Mutating a minibinder against a YbaK domain protein

Our target was the YbaK/aminoacyl-tRNA synthetase-associated domain-containing protein from Mesorhizobium.

Target sequence: MSPLVKEFLETAGAVFSVHNHAPLISFDDAREILPHDPEDMVKGLTFSHSDGGLAIVALRAKDKADYKKIADALGMRRADLKMAEPADVARKVDMEIGGIVPLPINGTRVLIDRAVLERDEIVCGTGRNTATLVISRDEWLRAAQGEIGDFSKQA

Starting binder sequence: SEEEEEDEKLDKYYEMIKQIMKRVKKRDKKGGMDKIVRKYVKKIRKLMKRIDKADPASRKKILRKLERAVYYLKFFLLFGDDDDFLEEEEED

Computed backbone of the complex, before any changes:
């Protein structure tokens, strides 16, 4: 678990649990290792904002991102929307790609796809692929303070 | 040091590639997804060979390309075939 992510959640007074496990390399690993349905897990897509900051979009793992809707919400043209560089993500939010957790660490914007809120429990990364976060929807929403919208192609 | 950090990253990528290929071989009879995974693994292996022979300035540039390729492969493996993932590969 990222120490910065842990500190953020604890400072927010969030109640959460962490499952430590072998590295999650593929979707099949998540199905075998985690007690939760991996299709209902929350993934984080990380983008470079035009102002030099980061944005994290929270989606259900089974949903496809709609990059035009994401760009519109960020006030950007689709052509200017770029996936964040791994080094910038590590430096700004202390997260590894494949373990992104949608939290507003260091002023990072958080966009939440409405479908994520259909479950009472959020299962997502911890900043590392060796640990998985489990947190109630309401606890996570309070900590994330994200912008709710429609960011998946299924919306 | 910066060089030690780069070497640690390379060791992690070698180990990650071994684990990915072990899983791909186990799934070799299913097809489809393995074609895209093999494409990225081949690209990553080429970049790793270039780093071994690169001068320090070229090494940094190649390492950035390697980090992006590893990012796309990890994302693809965790979240499946995603048309938007492929579209980002095509952007210049």
């Amino acid at each position: 678990m990222s120490p910065l992510v842990k500190e953020f959640l604890e400072t927010a007074g969030a109640v959460f649990s962490v499952h430590n496990h072998a590295p999650l390399i593929s979707f099949d690993d998540a199905r075998e290792i985690l007690p939760h349905d991996p299709e209902d897990m929350v993934k984080g897509l990380t983008f470079s904002h035009s102002d030099g900051g980061l944005a994290i979009v929270a989606l259900r793992a089974k949903d496809k991102a709609d990059y035009k809707k994401i760009a519109d919400a960020l006030g950007m043209r689709r052509a200017d929307l770029k996936m964040a560089e791994p080094a910038d993500v590590a430096r700004k939010v202390d997260m590894e790609i494949g373990g992104i957790v949608p939290l507003p660490i260091n002023g990072t914007r958080v966009l939440i796809d409405r479908a994520v809120l259909e479950r009472d429990e959020i299962v997502c990364g911890t900043g590392r692929n060796t640990a998985t976060l489990v947190i109630s929807r309401d606890e996570w929403l309070r900590a994330a303070q994200g912008e709710i919208g429609d960011f998946s192609k299924q919306a | 040091s910066e060089e030690e950090e780069e070497d640690e990253k390379l060791d992690k990528y070698y180990e990650m590639i071994k684990q990915i290929m072990k899983r791909v071989k186990k799934r070799d009879k299913k097809g489809g997804m393995d074609k895209i995974v093999r494409k990225y693994v081949k690209k990553i292996r080429k970049l790793m060979k270039r780093i071994d022979k690169a001068d320090p300035a070229s090494r940094k540039k190649i390492l950035r390309k390697l980090e992006r390729a590893v990012y796309y492969l990890k994302f693809f493996l965790l979240f499946g075939d995603d048309d938007d993932f492929l579209e980002e590969e095509e952007e210049d």

All structures and binding changes here were predicted by computer, and none was measured.

We began with E67K + D82E, in the binder's third helix and the loop after it. The starting design, our first reference, had no reliable placement on the target, so neither old residue had contacts to assign. When these mutations were made, predicted binding stayed about the same. The mutant had no reliable placement either, and we kept the reference.

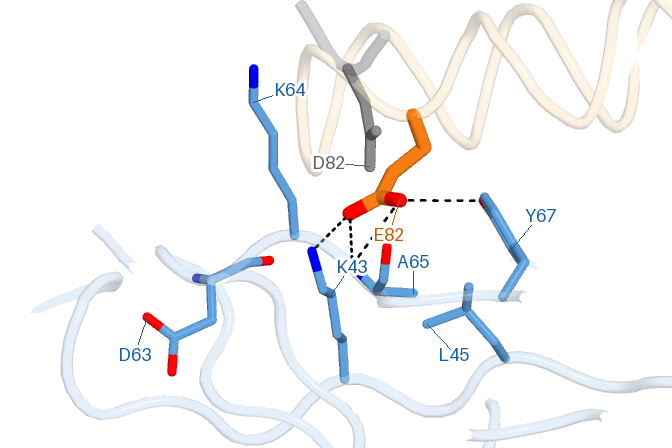
D82E near target Lys64, Ala65 and Tyr67, with the old side chain gray, the new one orange and target residues blue. Each close-up shows one of several predicted models, with close polar atoms joined by dashes; the description keeps to bonds found in a majority of the models.

Next came K74H + D84E, again in the third helix and the loop, with no known contacts to lose. Relative to the reference, this was a better predicted binder, and it became the reference. His74 hydrogen-bonded to the backbone of target Leu24 and lay against Ile25 and Ile97, while Glu84 met target Tyr67 and formed a salt bridge with Arg78. Either anchor, or both, may have settled the binder into place.

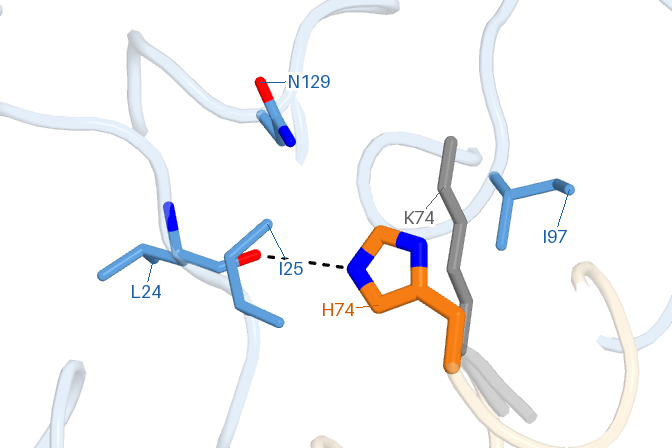
K74H with target Leu24, Ile25 and Ile97.

In I20D + L77I, the old Ile20 of the first helix grazed target Ile25, and Leu77 rested on target Ser26, making a backbone-to-backbone hydrogen bond with Phe27. The predicted change in binding was a large decrease. The binder no longer had a dependable position. A charge near greasy Ile25 could have been costly, as could a beta-branched residue in the helix.

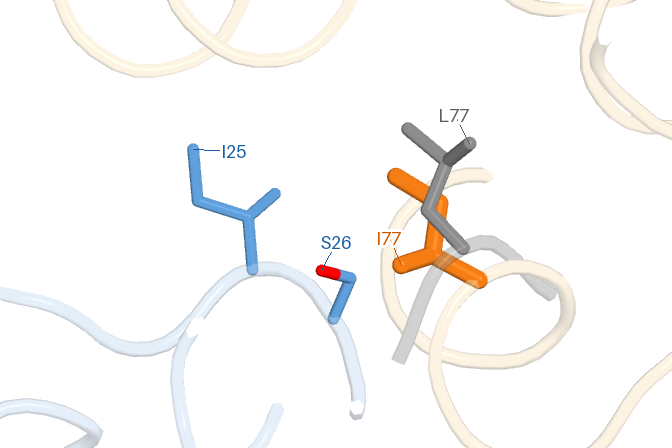
L77I with target Ile25 and Ser26.

Y13L + R23S altered the first helix, where Tyr13 brushed target Pro86, and Arg23 lay on target Ile25 and Ser26 and paired with Asp29. Following these mutations, the modelled complex showed essentially unchanged binding, so the reference stayed. Leu13 made no lasting contact, and Ser23 touched only Ile25. The salt bridge was apparently dispensable here.

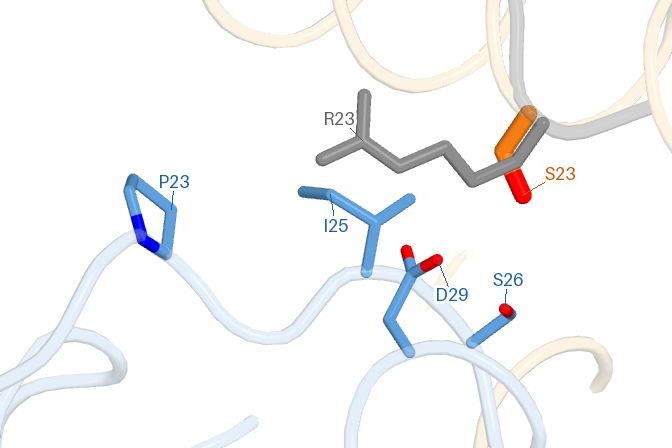
R23S with target Ile25, Ser26 and Asp29.

Y71M replaced a third-helix ring that sat against target Met83, Pro86 and Ile97. It left the binder's predicted hold tighter, and we carried it forward. Met71 kept Pro86 and Ile97. Although binder His74 lost Ile97, binder Arg68 gained hydrogen bonds to the backbone of target Met83 and Ala84, and binder Tyr72 to that of Ala84. The slimmer, flexible side chain probably let its neighbors reach the target.

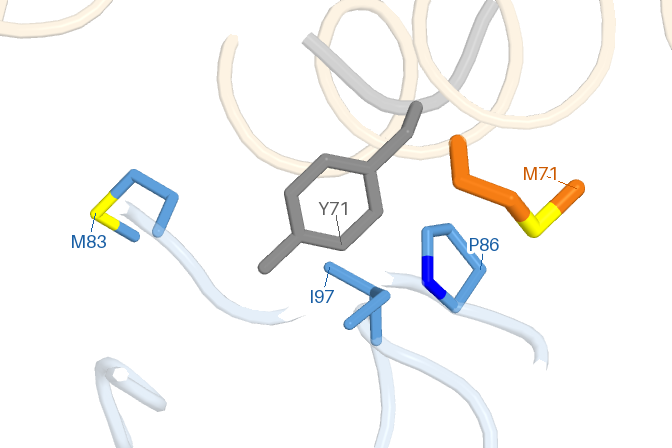
Y71M with target Met83, Pro86 and Ile97.

E67Q removed the charge from a glutamate that now rested on target Pro86. My read of the prediction was a loss in affinity. Gln67 only skimmed target Pro86 and Ala87, and the backbone hydrogen bonds from binder Arg68 and Tyr72 disappeared. Their loss may account for the drop, though the contacts did not reveal why so small a swap disturbed them.

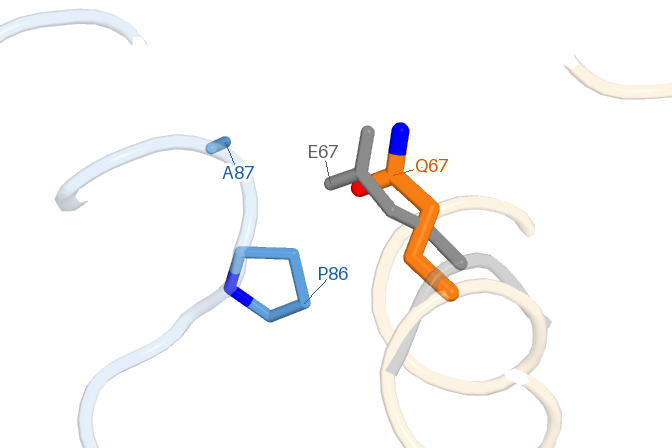
E67Q with target Pro86 and Ala87.

R68M + Y72L changed those two hydrogen-bonding residues directly. Arg68 also formed a salt bridge with target Glu85, and Tyr72 covered target Met83, Pro86 and Ile97. With both mutations made, predicted binding went down. Met68 merely leaned on Glu85, Leu72 hardly reached Met83, and binder Phe75 lost Ile97. The pair had likely given up both polar attachment and useful bulk.

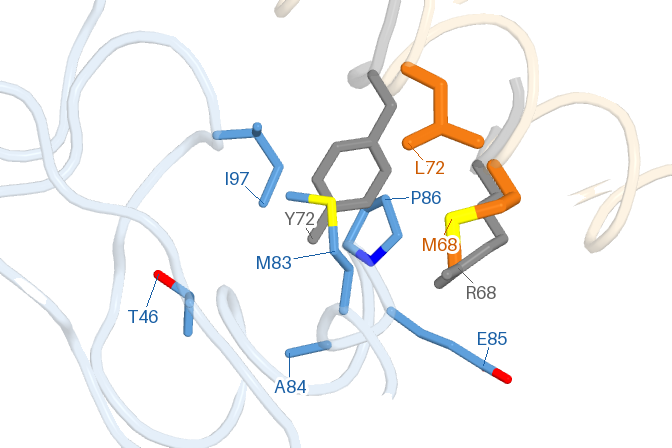
R68M + Y72L with target Met83 through Pro86 and Ile97.

R68H + Y72F put different side chains into that same set of contacts. Against the reference, this made a far poorer predicted binder. His68 hydrogen-bonded to target Glu85 and touched Pro86, and Phe72 kept the tyrosine's packing partners. Neither bonded to the target backbone, however, which suggested that packing alone was not enough here.

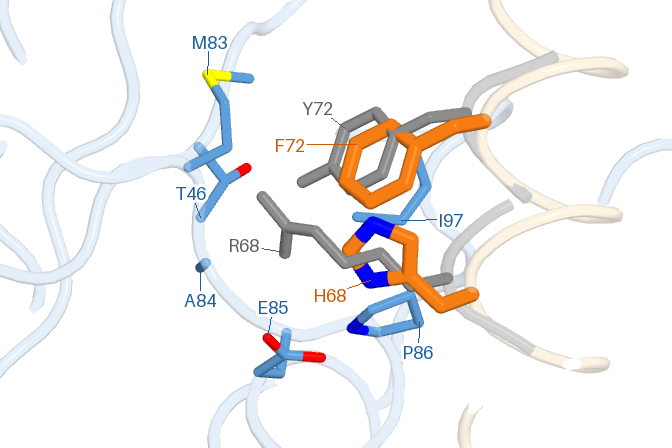
R68H + Y72F with target Met83 through Pro86 and Ile97.

R68L + F85V changed the same arginine along with a loop phenylalanine that lay on target Tyr67 and Met83. Computed binding showed a large decrease. Val85 kept both partners, but Leu68 touched only target Pro86, and binder Tyr72 lost its hydrogen bond and its packing on Pro86 and Ile97. Losing the arginine may have unsettled its neighbor, although the smaller valine could also have contributed.

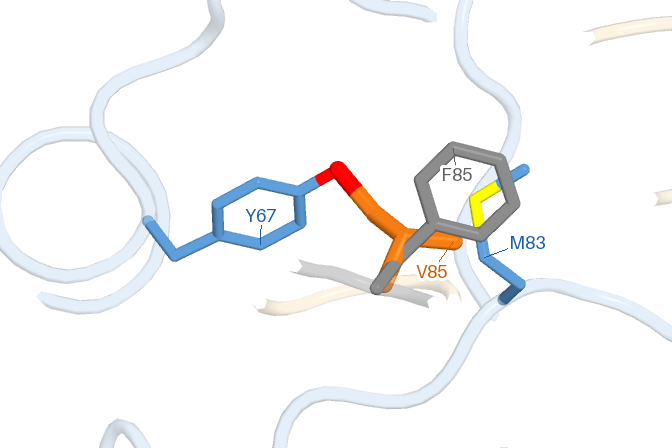
F85V with target Tyr67 and Met83.

In F79W + L86V, the old Phe79 of the third helix sat against target Lys43 and Ala61, while Leu86 in the loop had no persistent contact. Afterward, the complex showed improved predicted binding, and this mutant became the reference. Trp79 added target Met41 and a hydrogen bond to the backbone of Gly98, whereas Val86 just grazed target Arg78. Tryptophan's larger ring and NH donor offered a plausible explanation, but other contacts shifted too, including a new salt bridge from binder Arg27 to target Asp28.

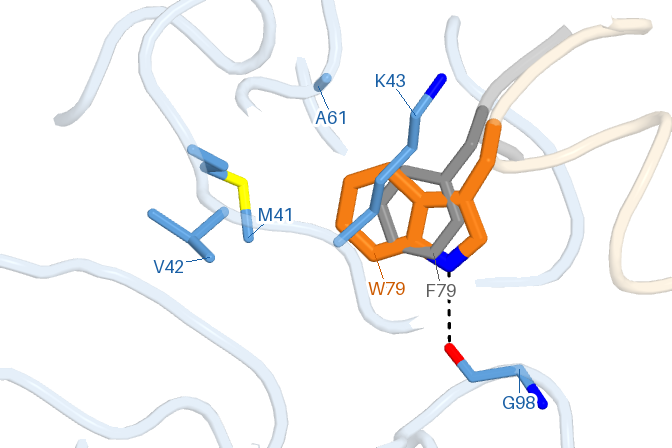
F79W with target Met41, Lys43, Ala61 and Gly98.

G32R + L78M replaced a loop glycine with no regular partner and a third-helix leucine resting on target Ser26. The modelled hold came out tighter, and both mutations were carried forward. Met78 spread across target Leu24, Ile25 and Ser26, while Arg32 only brushed target Asp28. Binder Ile20 now packed on Ile25 and binder Phe75 on Gly98, though the Arg27 bridge went. Methionine's longer reach may have seated the binder better, but it was not tested alone.

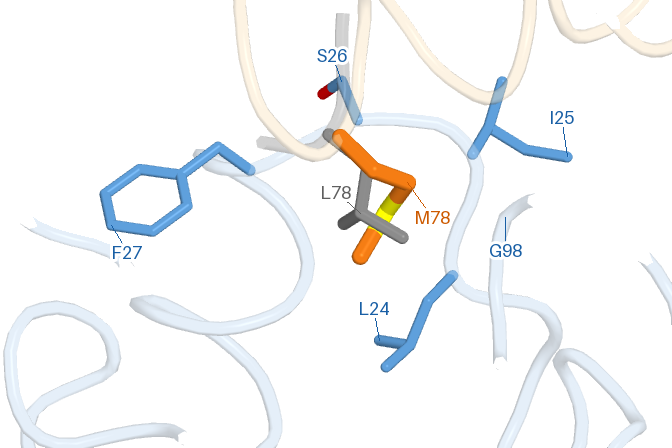
L78M with target Leu24, Ile25 and Ser26.

For R68M + W79F, the reference's Arg68 was by now touching only target Glu85, still with a salt bridge, and Trp79 had added target Phe27 to its contacts. I read this prediction as a drop in affinity. Met68 lay on Glu85 and Pro86 without a charge to pair, and Phe79 retained only Lys43 and Ala61. Either the lost bridge or the smaller ring, unable to hydrogen-bond to Gly98, could have been responsible.

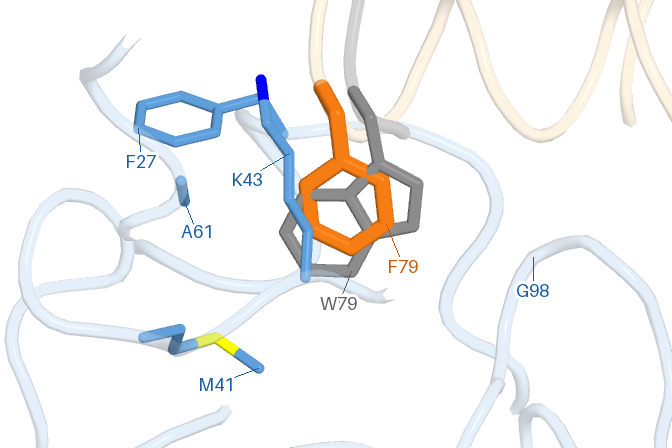
W79F with target Phe27, Met41, Lys43, Ala61 and Gly98.

E67Q + E87K changed two glutamates: Glu67, which no longer had a consistent contact, and Glu87, which skimmed target Lys82 and Met83. When we made both, predicted binding fell sharply. Gln67 stayed clear of the target, Lys87 came close to positively charged target Arg78, and binder Asp83 lost its salt bridge to target Lys64. Repulsion probably played a part, though E67Q had also been unfavorable alone.

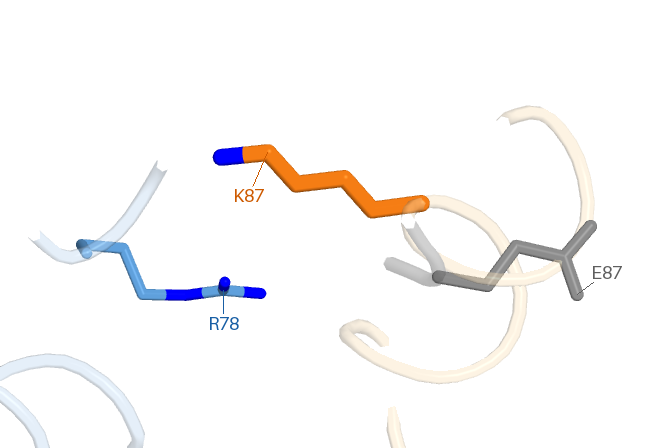
E87K with target Arg78, the old binder laid onto the new pose.

R68M + F85M replaced the arginine paired with target Glu85 and the phenylalanine now resting only on target Met83. Compared with the reference, the mutant was expected to be a poorer binder. Met68 again touched Glu85 and Pro86 without a salt bridge, Met85 made glancing contact with target Tyr67 and Met83, and binder Ile20 and Leu77 left target Ile25. The missing bridge and weaker packing were both plausible causes.

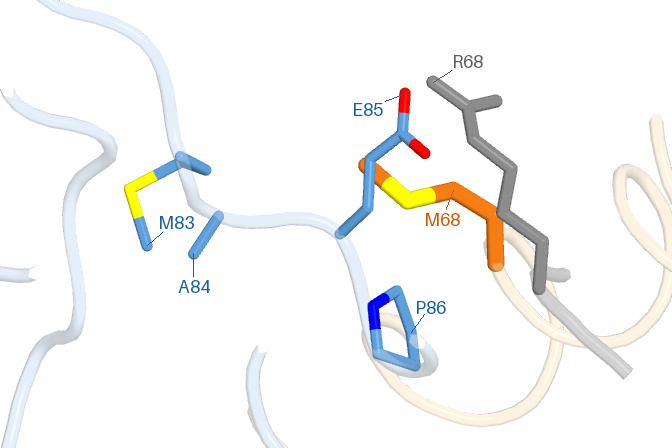
R68M with target Met83 through Pro86.

M16E changed a first-helix methionine that only just reached target Asn129. The predicted change was a large decrease in binding, and the binder could no longer be placed with any certainty. So faint a contact did not explain this. Perhaps the methionine supported the binder's own fold or an oily edge of the interface, where a charge would be unwelcome.

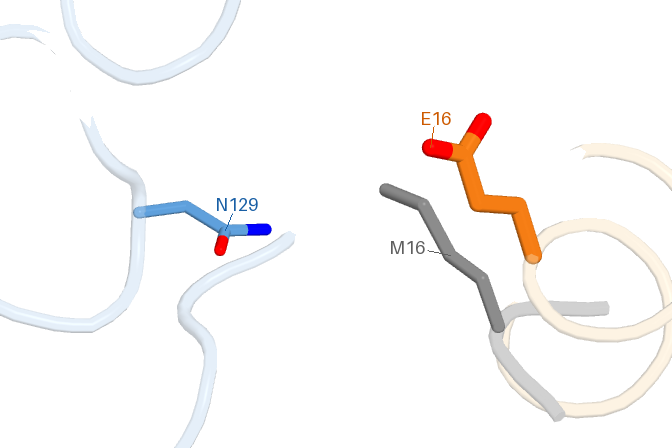
M16E with target Asn129.

The best design was therefore the reference reached with G32R + L78M, which also carried Y71M, K74H, F79W, D84E and L86V. Its predicted binding was far better than the start's, and its interface was modelled with confidence.

Final binder sequence: SEEEEEDEKLDKYYEMIKQIMKRVKKRDKKGRMDKIVRKYVKKIRKLMKRIDKADPASRKKILRKLERAVMYLHFFLMWGDDDEFVEEEEED

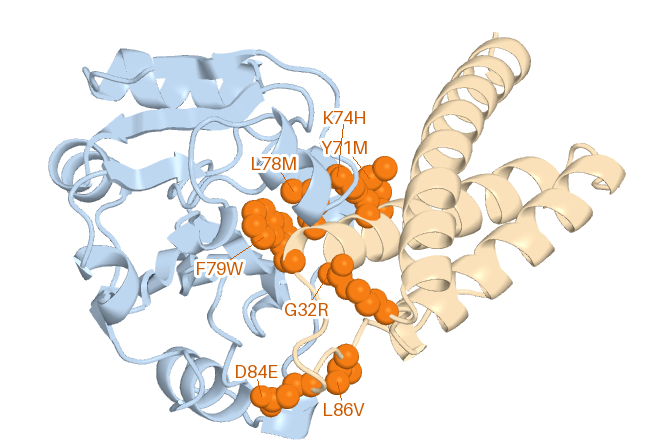
The final complex, with the target pale blue, the binder pale orange and side chains that differ from the start as orange spheres.

So what did this target want? The predictions favored a largely hydrophobic face on the binder's third helix, with Met71, Tyr72 and Phe75 over the target's Met83, Pro86 and Ile97 patch, and Leu77 and Met78 along target Leu24 through Phe27. At position 71, flexible methionine did better than tyrosine. They also favored rings able to hydrogen-bond to the target backbone: Tyr72 to Ala84, His74 to Leu24 and Trp79 to Gly98. Most of these preferences came from paired mutations, so individual credit remained uncertain.

Around that face, the predictions favored complementary charge, with binder Arg68 against target Glu85, and acidic binder residues 83 and 84 against target Lys64, Arg78 and Lys153. Every mutant that replaced Arg68 fared worse, though each carried a second mutation. The computed results argued against glutamate at binder position 16 and glutamine at 67 and, less directly, against aspartate at 20, isoleucine at 77, smaller side chains at 72, 79 and 85, and a positive charge at 87 near target Arg78.